# Shaping an antibody against a SUKH-3 protein

A lone cysteine lies among the histidines and aspartates of the binding site on this target, a SUKH-3 domain-containing protein from Streptomyces. The binder is an antibody Fv. All structures and binding changes here are computed, not measured, and reflect a model's assessment of each variant's interface.

Target sequence: MLVPPPGPFDAAVRFITTYGLLNLTHPSDPESKLITNPTGGYEGDFGEIADLSRELGKRLFRIGYDLPDAGIFVVAEDGEFYCIHHAGVHYLGSDEFEFFGNWVKGDMQSV

Starting design: VH: EVKLEESGGGLVQPGRSMKLSCVASGFTSSYYIANWVRQSPEKGLEWIAQIFNSSFNYETYYSDSVKGRFTISRDDSKSSVYLQMKNLRSEDMGIYYCTWPRYSGENWGQGTSVTVSS VL: DVVMTQTPLSLPVSLGDQASISCRSSQSLIGLKGTTELHWYLQKPGQSPKLLIHRASNRASGVPDRFSGSGSGTDFTLKISRVEAEDLGVYFCSQTLRHPHTFGGGTKLELK

Computed backbone of the complex, before any changes:
Amino acid sequence: MLVPPPGPFDAAVRFITTYGLLNLTHPSDPESKLITNPTGGYEGDFGEIADLSRELGKRLFRIGYDLPDAGIFVVAEDGEFYCIHHAGVHYLGSDEFEFFGNWVKGDMQSV
Amino acid sequence: EVKLEESGGGLVQPGRSMKLSCVASGFTSSYYIANWVRQSPEKGLEWIAQIFNSSFNYETYYSDSVKGRFTISRDDSKSSVYLQMKNLRSEDMGIYYCTWPRYSGENWGQGTSVTVSS
Amino acid sequence: DVVMTQTPLSLPVSLGDQASISCRSSQSLIGLKGTTELHWYLQKPGQSPKLLIHRASNRASGVPDRFSGSGSGTDFTLKISRVEAEDLGVYFCSQTLRHPHTFGGGTKLELK
């Protein structure tokens, strides 16, 4: 039985207090939304996040998702951003500006 | 083995309501997104509705042809997805399939027939 | 809505022939994450559709390697290198990049 990760570390707190609970529409695709909401998820999600955390050696915290493409976004304790998607895990940048920019551009690097 | 079983179809008069069910077995259905797709001779295959799992806050999407009349829902404790159809019209008639996309495949049920006739 | 156009409507073949089916979308199917959300299905008489190819070129589990998918953007092709009797039926393409998800009108693969 997997459990939610512990409470947020500094990088996660900073992101959520600045950008939390937003519903952002993609500038080129009005049907595509980025939702910065750490709540929700299911047992399998937390397992995938825990697996990635072990592979990277870093704590991760869920910060949101996008629709309809269905990516789950996490931030690491060092400020790096990742996407967990049914097609794979991808790196999205080393700060929030790169994260948002890469989401807009569709730039992802397989992990 | 993976199985999807639709039920609840049949003959219904225009303007009436009907609820379809789909029960999944052989995999952990709560991990996946579910859809309803219908098939008719006139329109072919037509996507109807989608419901995401809890990872995406159970968000729902509908085709414009059914928006406001049909409601998709799920009960993960019963491995089931439902389609509540209200104010049925003749153009809603067809075979309704539930689908559960998975990473390297996609499962479809055998379908349940909906006939709308006065 | 993204319109999916299949050609031909009917494709008469002899067993052992090579077959090629075209699907064209009214918009690019390359998503913001760089994936192509174009899929191929076969529906045999009296059965529900069955996935053959997902994301343009990836065979689903259990699908023989005589089936191949190619293409990108808006133009896609499904090829069968040697048609067998079990391959007869109606082929559909679909896209799942945009809501509503949409399907092509079908291509019937049938004996001459």

H: and L: mark the binder's heavy and light chains, and target residues have no prefix. Numbering is sequential along each chain. The starting design serves as the current lead until a variant improves on it.

## The CDR-L1 loop

Trial 1. Does leucine in place of L:Lys33 bring stronger predicted binding than the current lead's?

Prediction: No, binding weakens greatly. The lysine forms salt bridges with Asp66 and Asp69 while resting against Cys83, His85 and Met108. Leucine yields no reliable pose, so its contacts are unknown, but a pure hydrocarbon probably suits these aspartates poorly.

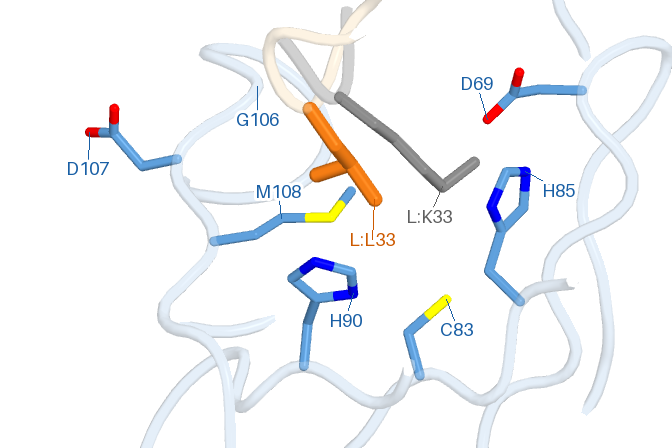
Leucine (orange) in place of L:Lys33 (gray), laid onto the earlier pose, with target residues including Asp69, Cys83 and His85 in blue. These views use one predicted model apiece and draw its polar contacts as dashes; some don't hold up in repeat predictions, and the text doesn't count them.

Trial 2. With arginine in place of L:Leu32, would predicted binding suffer?

Prediction: No, it would improve. Arginine keeps leucine's contact with His26 and also reaches Gly106, while the L:Lys33 backbone gains a hydrogen bond to His90. The longer side chain may seat the loop better. L:Arg32 is carried forward.

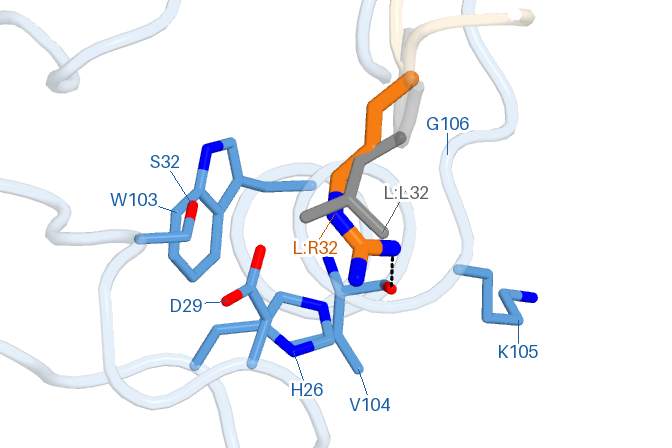
Arginine in place of L:Leu32, near His26, Trp103 and Gly106.

## The CDR-H2 serines and light-chain charges

Trial 3. Do aspartate in place of H:Ser54 and leucine in place of L:Arg98 impair predicted binding?

Prediction: Yes, severely. The backbone hydrogen bond from H:Ser54 to Gly41 disappears, as does the salt bridge from L:Arg98, in CDR-L3, to Asp29. Neither replacement holds a lasting contact, and the binder shifts position. Either loss could be responsible.

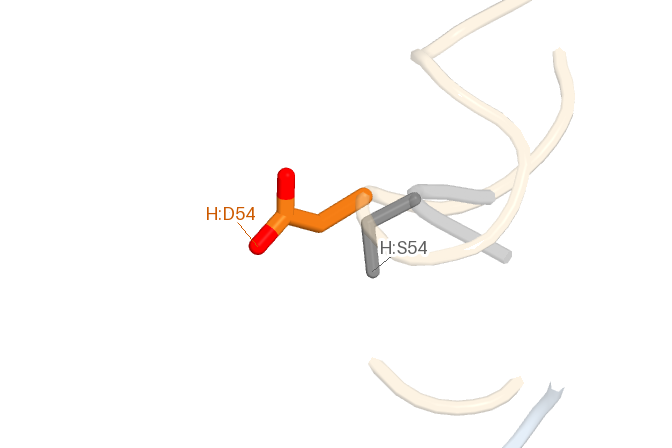
Aspartate in place of H:Ser54, with the old binder laid onto the new pose and no target residue near enough to draw.

Trial 4. Is aspartate in place of H:Ser55 favourable or unfavourable for predicted binding?

Prediction: Neither; it looks neutral. Serine touches Tyr42 and hydrogen-bonds to Asp45, whereas aspartate brings a like charge against Asp45. Elsewhere, H:Tyr31 meets Glu43 and L:Arg32 leaves His26. The backbone hydrogen bond to Arg62 survives, which may explain the tolerance. Serine stays.

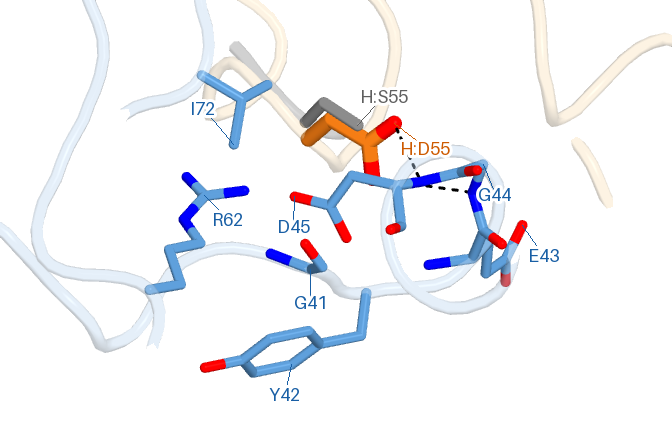
Aspartate in place of H:Ser55, near Tyr42, Asp45 and Arg62.

Trial 5. Are glycine in place of H:Ser55 and aspartate in place of L:Glu37 worth making?

Prediction: Not for binding; no change is expected. Glycine gives up Tyr42 and Asp45 but keeps the backbone bond to Arg62. In CDR-L1, aspartate hydrogen-bonds to His86 just as glutamate does, and H:Tyr103 in CDR-H3 gains a hydrogen bond to Glu48. The preserved bonds may be enough. Neither substitution is kept.

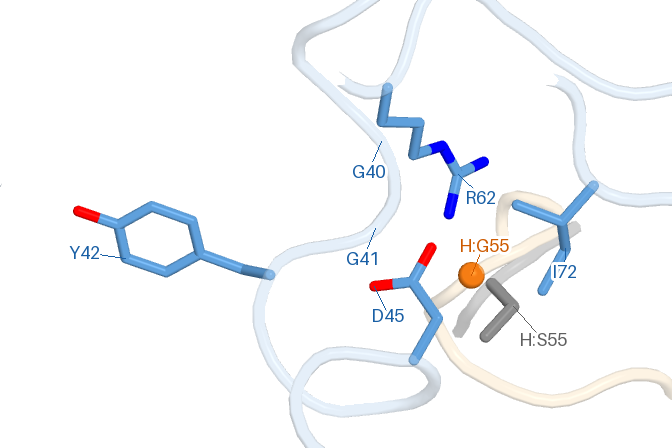
Glycine in place of H:Ser55, near Tyr42, Asp45 and Arg62.

## The patch around Leu67 and Ala70

Trial 6. Does phenylalanine in place of H:Ile33 bring stronger predicted binding than the current lead's?

Prediction: Yes, stronger binding results. This CDR-H1 isoleucine has no consistent partner, while the ring reaches Ala70. The added nonpolar contact seems to outweigh the loss of the L:Lys33 backbone bond to His90. H:Phe33 joins the current lead.

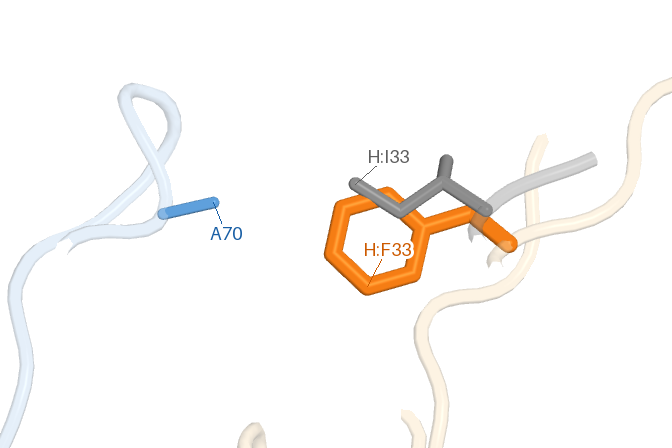
Phenylalanine in place of H:Ile33, beside Ala70.

Trial 7. With leucine in place of both H:Phe52 and H:Glu59, would predicted binding suffer?

Prediction: Yes, badly. In CDR-H2, the phenylalanine covers Leu67 and Pro68, and the glutamate leans on Leu67. The leucines only graze Leu67, with H:Leu59 also brushing Tyr65, and L:His99 loses Pro68. New contacts from H:Asn57 to Tyr65 and H:Tyr103 to His86 apparently cannot offset the looser packing.

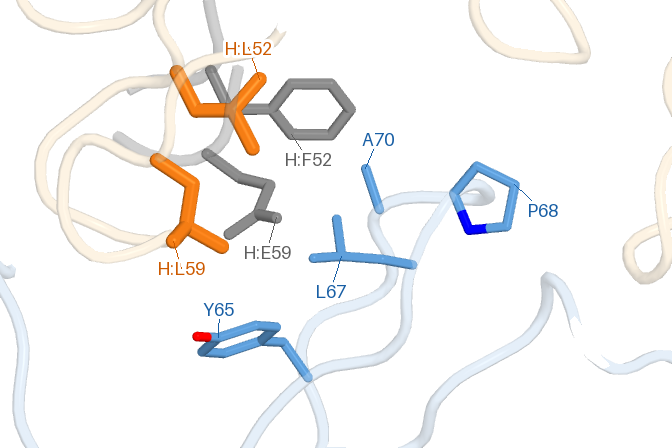
Leucines in place of H:Phe52 and H:Glu59, near Tyr65, Leu67 and Pro68.

Trial 8. Do threonine in place of H:Ser54 and isoleucine in place of H:Phe56 impair predicted binding?

Prediction: Yes, greatly. Threonine trades the backbone bond with Gly41 for a hydrogen bond to the Gly40 backbone and contact with Tyr42. Isoleucine retains Tyr65, Ala70 and Ile72 but loses Leu67 and Gly71, and H:Phe52 slips off Pro68. Both replacements branch near the backbone, so either might distort the loop.

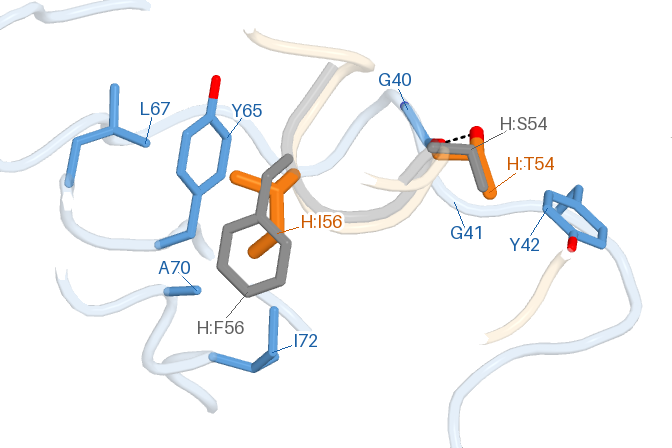
Threonine in place of H:Ser54 and isoleucine in place of H:Phe56, near Gly40, Gly41, Tyr65 and Leu67.

## The pocket at Asp66 and Asp69

Trial 9. Are tyrosine in place of L:Lys33 and aspartate in place of L:Thr35 favourable or unfavourable for predicted binding?

Prediction: Favourable. Tyrosine exchanges lysine's salt bridges for a hydrogen bond to Asp66. It keeps the packing against Asp69, Cys83, His85 and Met108, adds Asp66, Gly71 and His90, and restores the backbone bond to His90. Aspartate keeps threonine's contact with Ala87 and adds a hydrogen bond to His86. Meanwhile, L:Arg32 takes up a salt bridge with Asp69.

The pocket seems better filled, with its aspartates still partnered. Both substitutions are carried forward, though their separate shares are unknown.

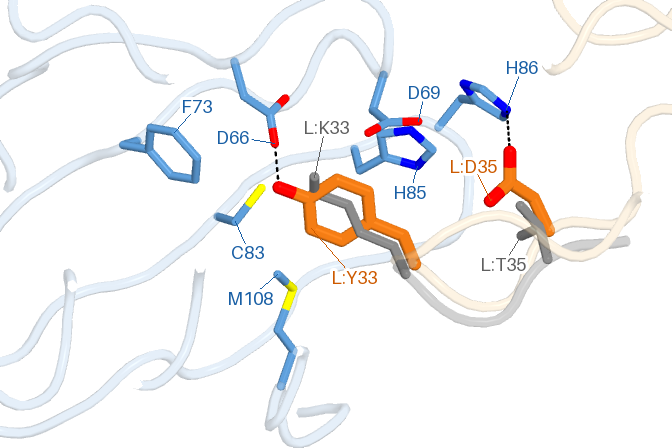
Tyrosine in place of L:Lys33 and aspartate in place of L:Thr35, near Asp66, Asp69, Cys83 and His86.

Trial 10. Is proline in place of L:Arg32 worth making?

Prediction: Probably not; binding is expected to fall. Arginine now pairs with Asp69, lies against Trp103 and Met108, and hydrogen-bonds to the Trp103 backbone. Proline only touches Asp69, so the loss of reach and charge is a likely cause.

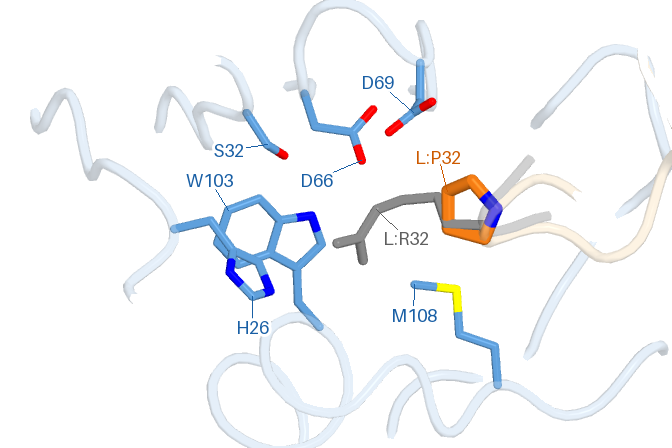
Proline in place of L:Arg32, near Asp69, Trp103 and Met108.

## CDR-H2 along Tyr65 and Leu67

Trial 11. Do leucine in place of H:Phe56 and serine in place of L:Glu37 bring stronger predicted binding than the current lead's?

Prediction: No, binding weakens sharply. Leucine meets Tyr65, Leu67, Ala70 and Ile72 as the ring does, while serine drops glutamate's hydrogen bond to His86. That bond is the visible loss, but a poorer fit by leucine cannot be excluded.

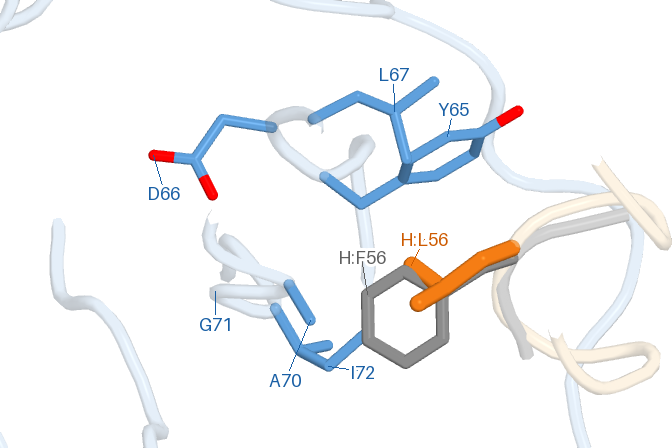
Leucine in place of H:Phe56, near Tyr65, Leu67, Ala70 and Ile72.

Trial 12. With isoleucine in place of H:Phe52 and glutamate in place of H:Ser55, would predicted binding suffer?

Prediction: Yes, heavily. In the current lead, the ring rests on Leu67 and Pro68, and the serine bonds to Asp45 and Arg62. The variant cannot be placed reliably, so no new contacts explain the fall or single out a cause.

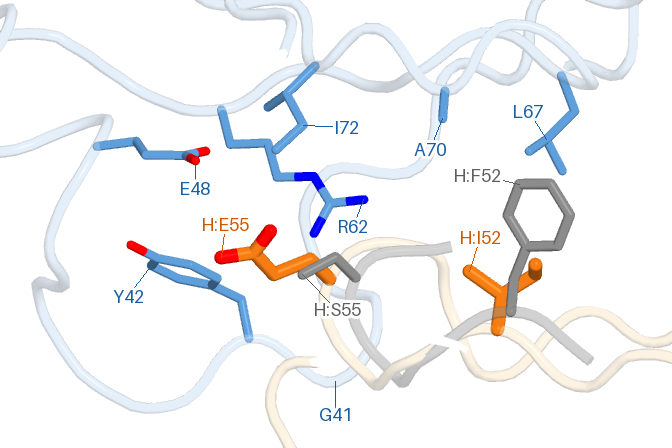
Isoleucine in place of H:Phe52 and glutamate in place of H:Ser55, shown with Tyr42, Arg62 and Leu67.

Trial 13. Does leucine in place of H:Phe52, on its own, impair predicted binding?

Prediction: Yes, binding is impaired. Leucine skims Leu67 and misses Pro68, which L:His99 also loses. The broad ring therefore appears to matter in itself. The fall is milder than in trial 7, hinting that H:Glu59 contributes too, although the current lead has changed since then.

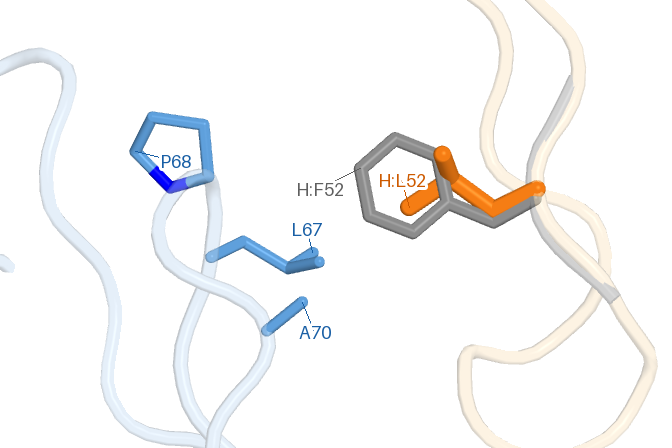
Leucine in place of H:Phe52, near Leu67, Pro68 and Ala70.

Trial 14. Is glutamine in place of H:Asn57 favourable or unfavourable for predicted binding?

Prediction: Neither; it looks neutral. The longer amide settles against Tyr65, which asparagine hardly reaches, but this contact seems to add little. Asparagine stays.

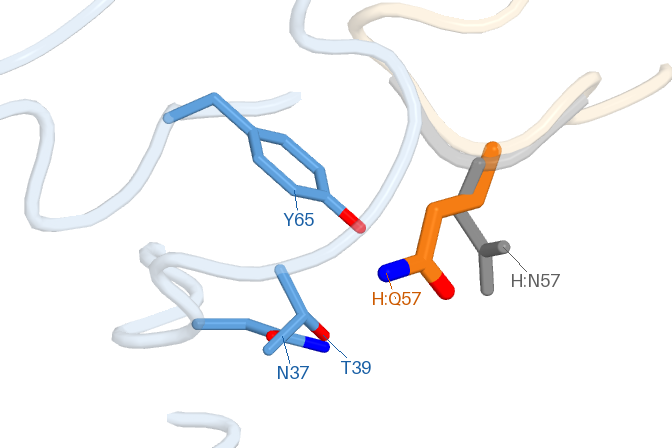
Glutamine in place of H:Asn57, near Asn37, Thr39 and Tyr65.

## CDR-L1 beside His85

Trial 15. Is glutamine in place of L:Asp35 worth making?

Prediction: Not for binding; no change is expected. Glutamine loses the hydrogen bond to His86, keeps Ala87 and adds His85, while H:Tyr103 bonds to Glu48. The exchanges may balance, and a negative charge seems dispensable here. Aspartate stays.

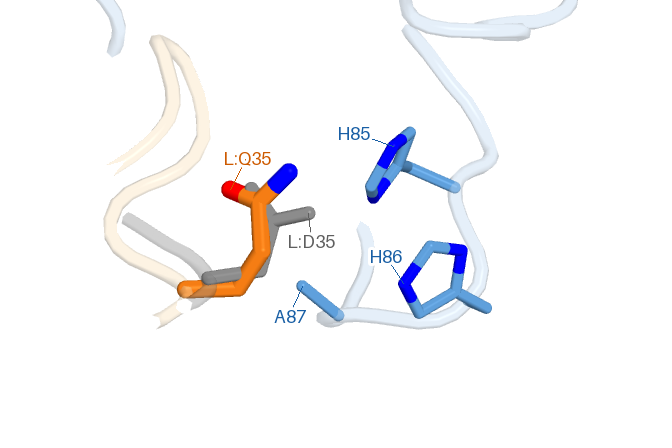
Glutamine in place of L:Asp35, near His85, His86 and Ala87.

Trial 16. Does phenylalanine in place of L:Tyr33 bring stronger predicted binding than the current lead's?

Prediction: No, binding weakens. Removing the hydroxyl costs the hydrogen bond and packing with Asp66, while the other pocket contacts persist. As with leucine in trial 1, the likely shortcoming is that Asp66 lacks a polar partner.

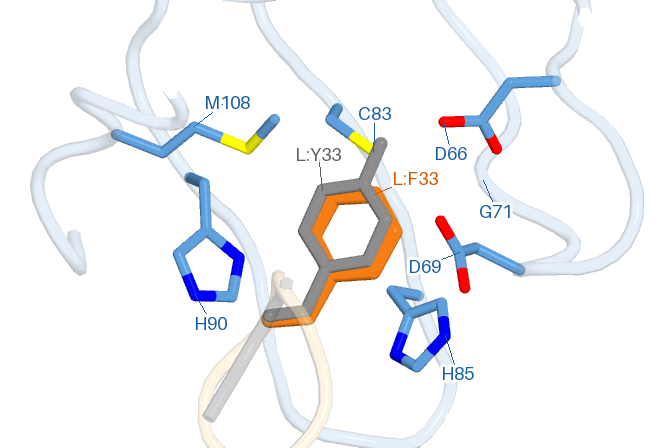
Phenylalanine in place of L:Tyr33, near Asp66, Cys83, His85 and His90.

## The whole interface

The best design is the one from trial 9, carrying H:Phe33, L:Arg32, L:Tyr33 and L:Asp35. It is predicted to bind far better than the start, with a confidently modelled interface.

Final design: VH: EVKLEESGGGLVQPGRSMKLSCVASGFTSSYYFANWVRQSPEKGLEWIAQIFNSSFNYETYYSDSVKGRFTISRDDSKSSVYLQMKNLRSEDMGIYYCTWPRYSGENWGQGTSVTVSS VL: DVVMTQTPLSLPVSLGDQASISCRSSQSLIGRYGDTELHWYLQKPGQSPKLLIHRASNRASGVPDRFSGSGSGTDFTLKISRVEAEDLGVYFCSQTLRHPHTFGGGTKLELK

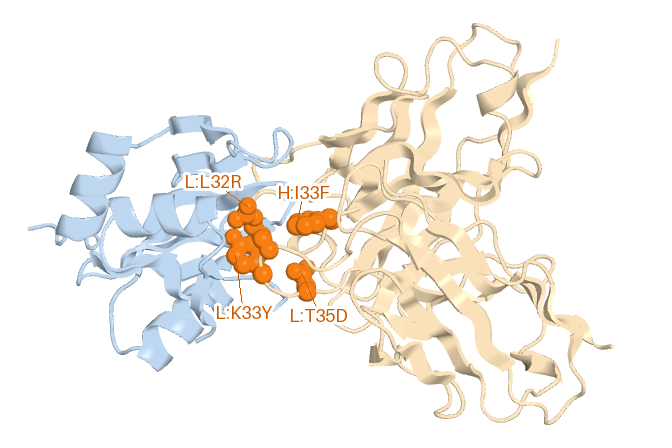
The final complex, with the target pale blue, the binder pale orange and the side chains that differ from the start as orange spheres.

On the light chain, the predictions favour a ring with a polar tip, L:Tyr33, to fill the Cys83 pocket and bond to Asp66. Beside it they favour the long, positive L:Arg32, which reaches Asp69 and Trp103. On the heavy chain, they favour aromatic rings at H:Phe33 and H:Phe52 over Ala70, Leu67 and Pro68.

Evidence from paired substitutions, which is less certain, supports keeping the H:Phe56 ring, the small H:Ser54 beside Gly41, H:Glu59 on Leu67, an acid at L:Glu37 for His86, and the positive L:Arg98 for Asp29. There is some freedom at H:Ser55, H:Asn57 and L:Asp35. The predictions argue against a wholly nonpolar replacement for L:Tyr33, proline in place of L:Arg32, and trading the CDR-H2 rings for smaller aliphatic side chains.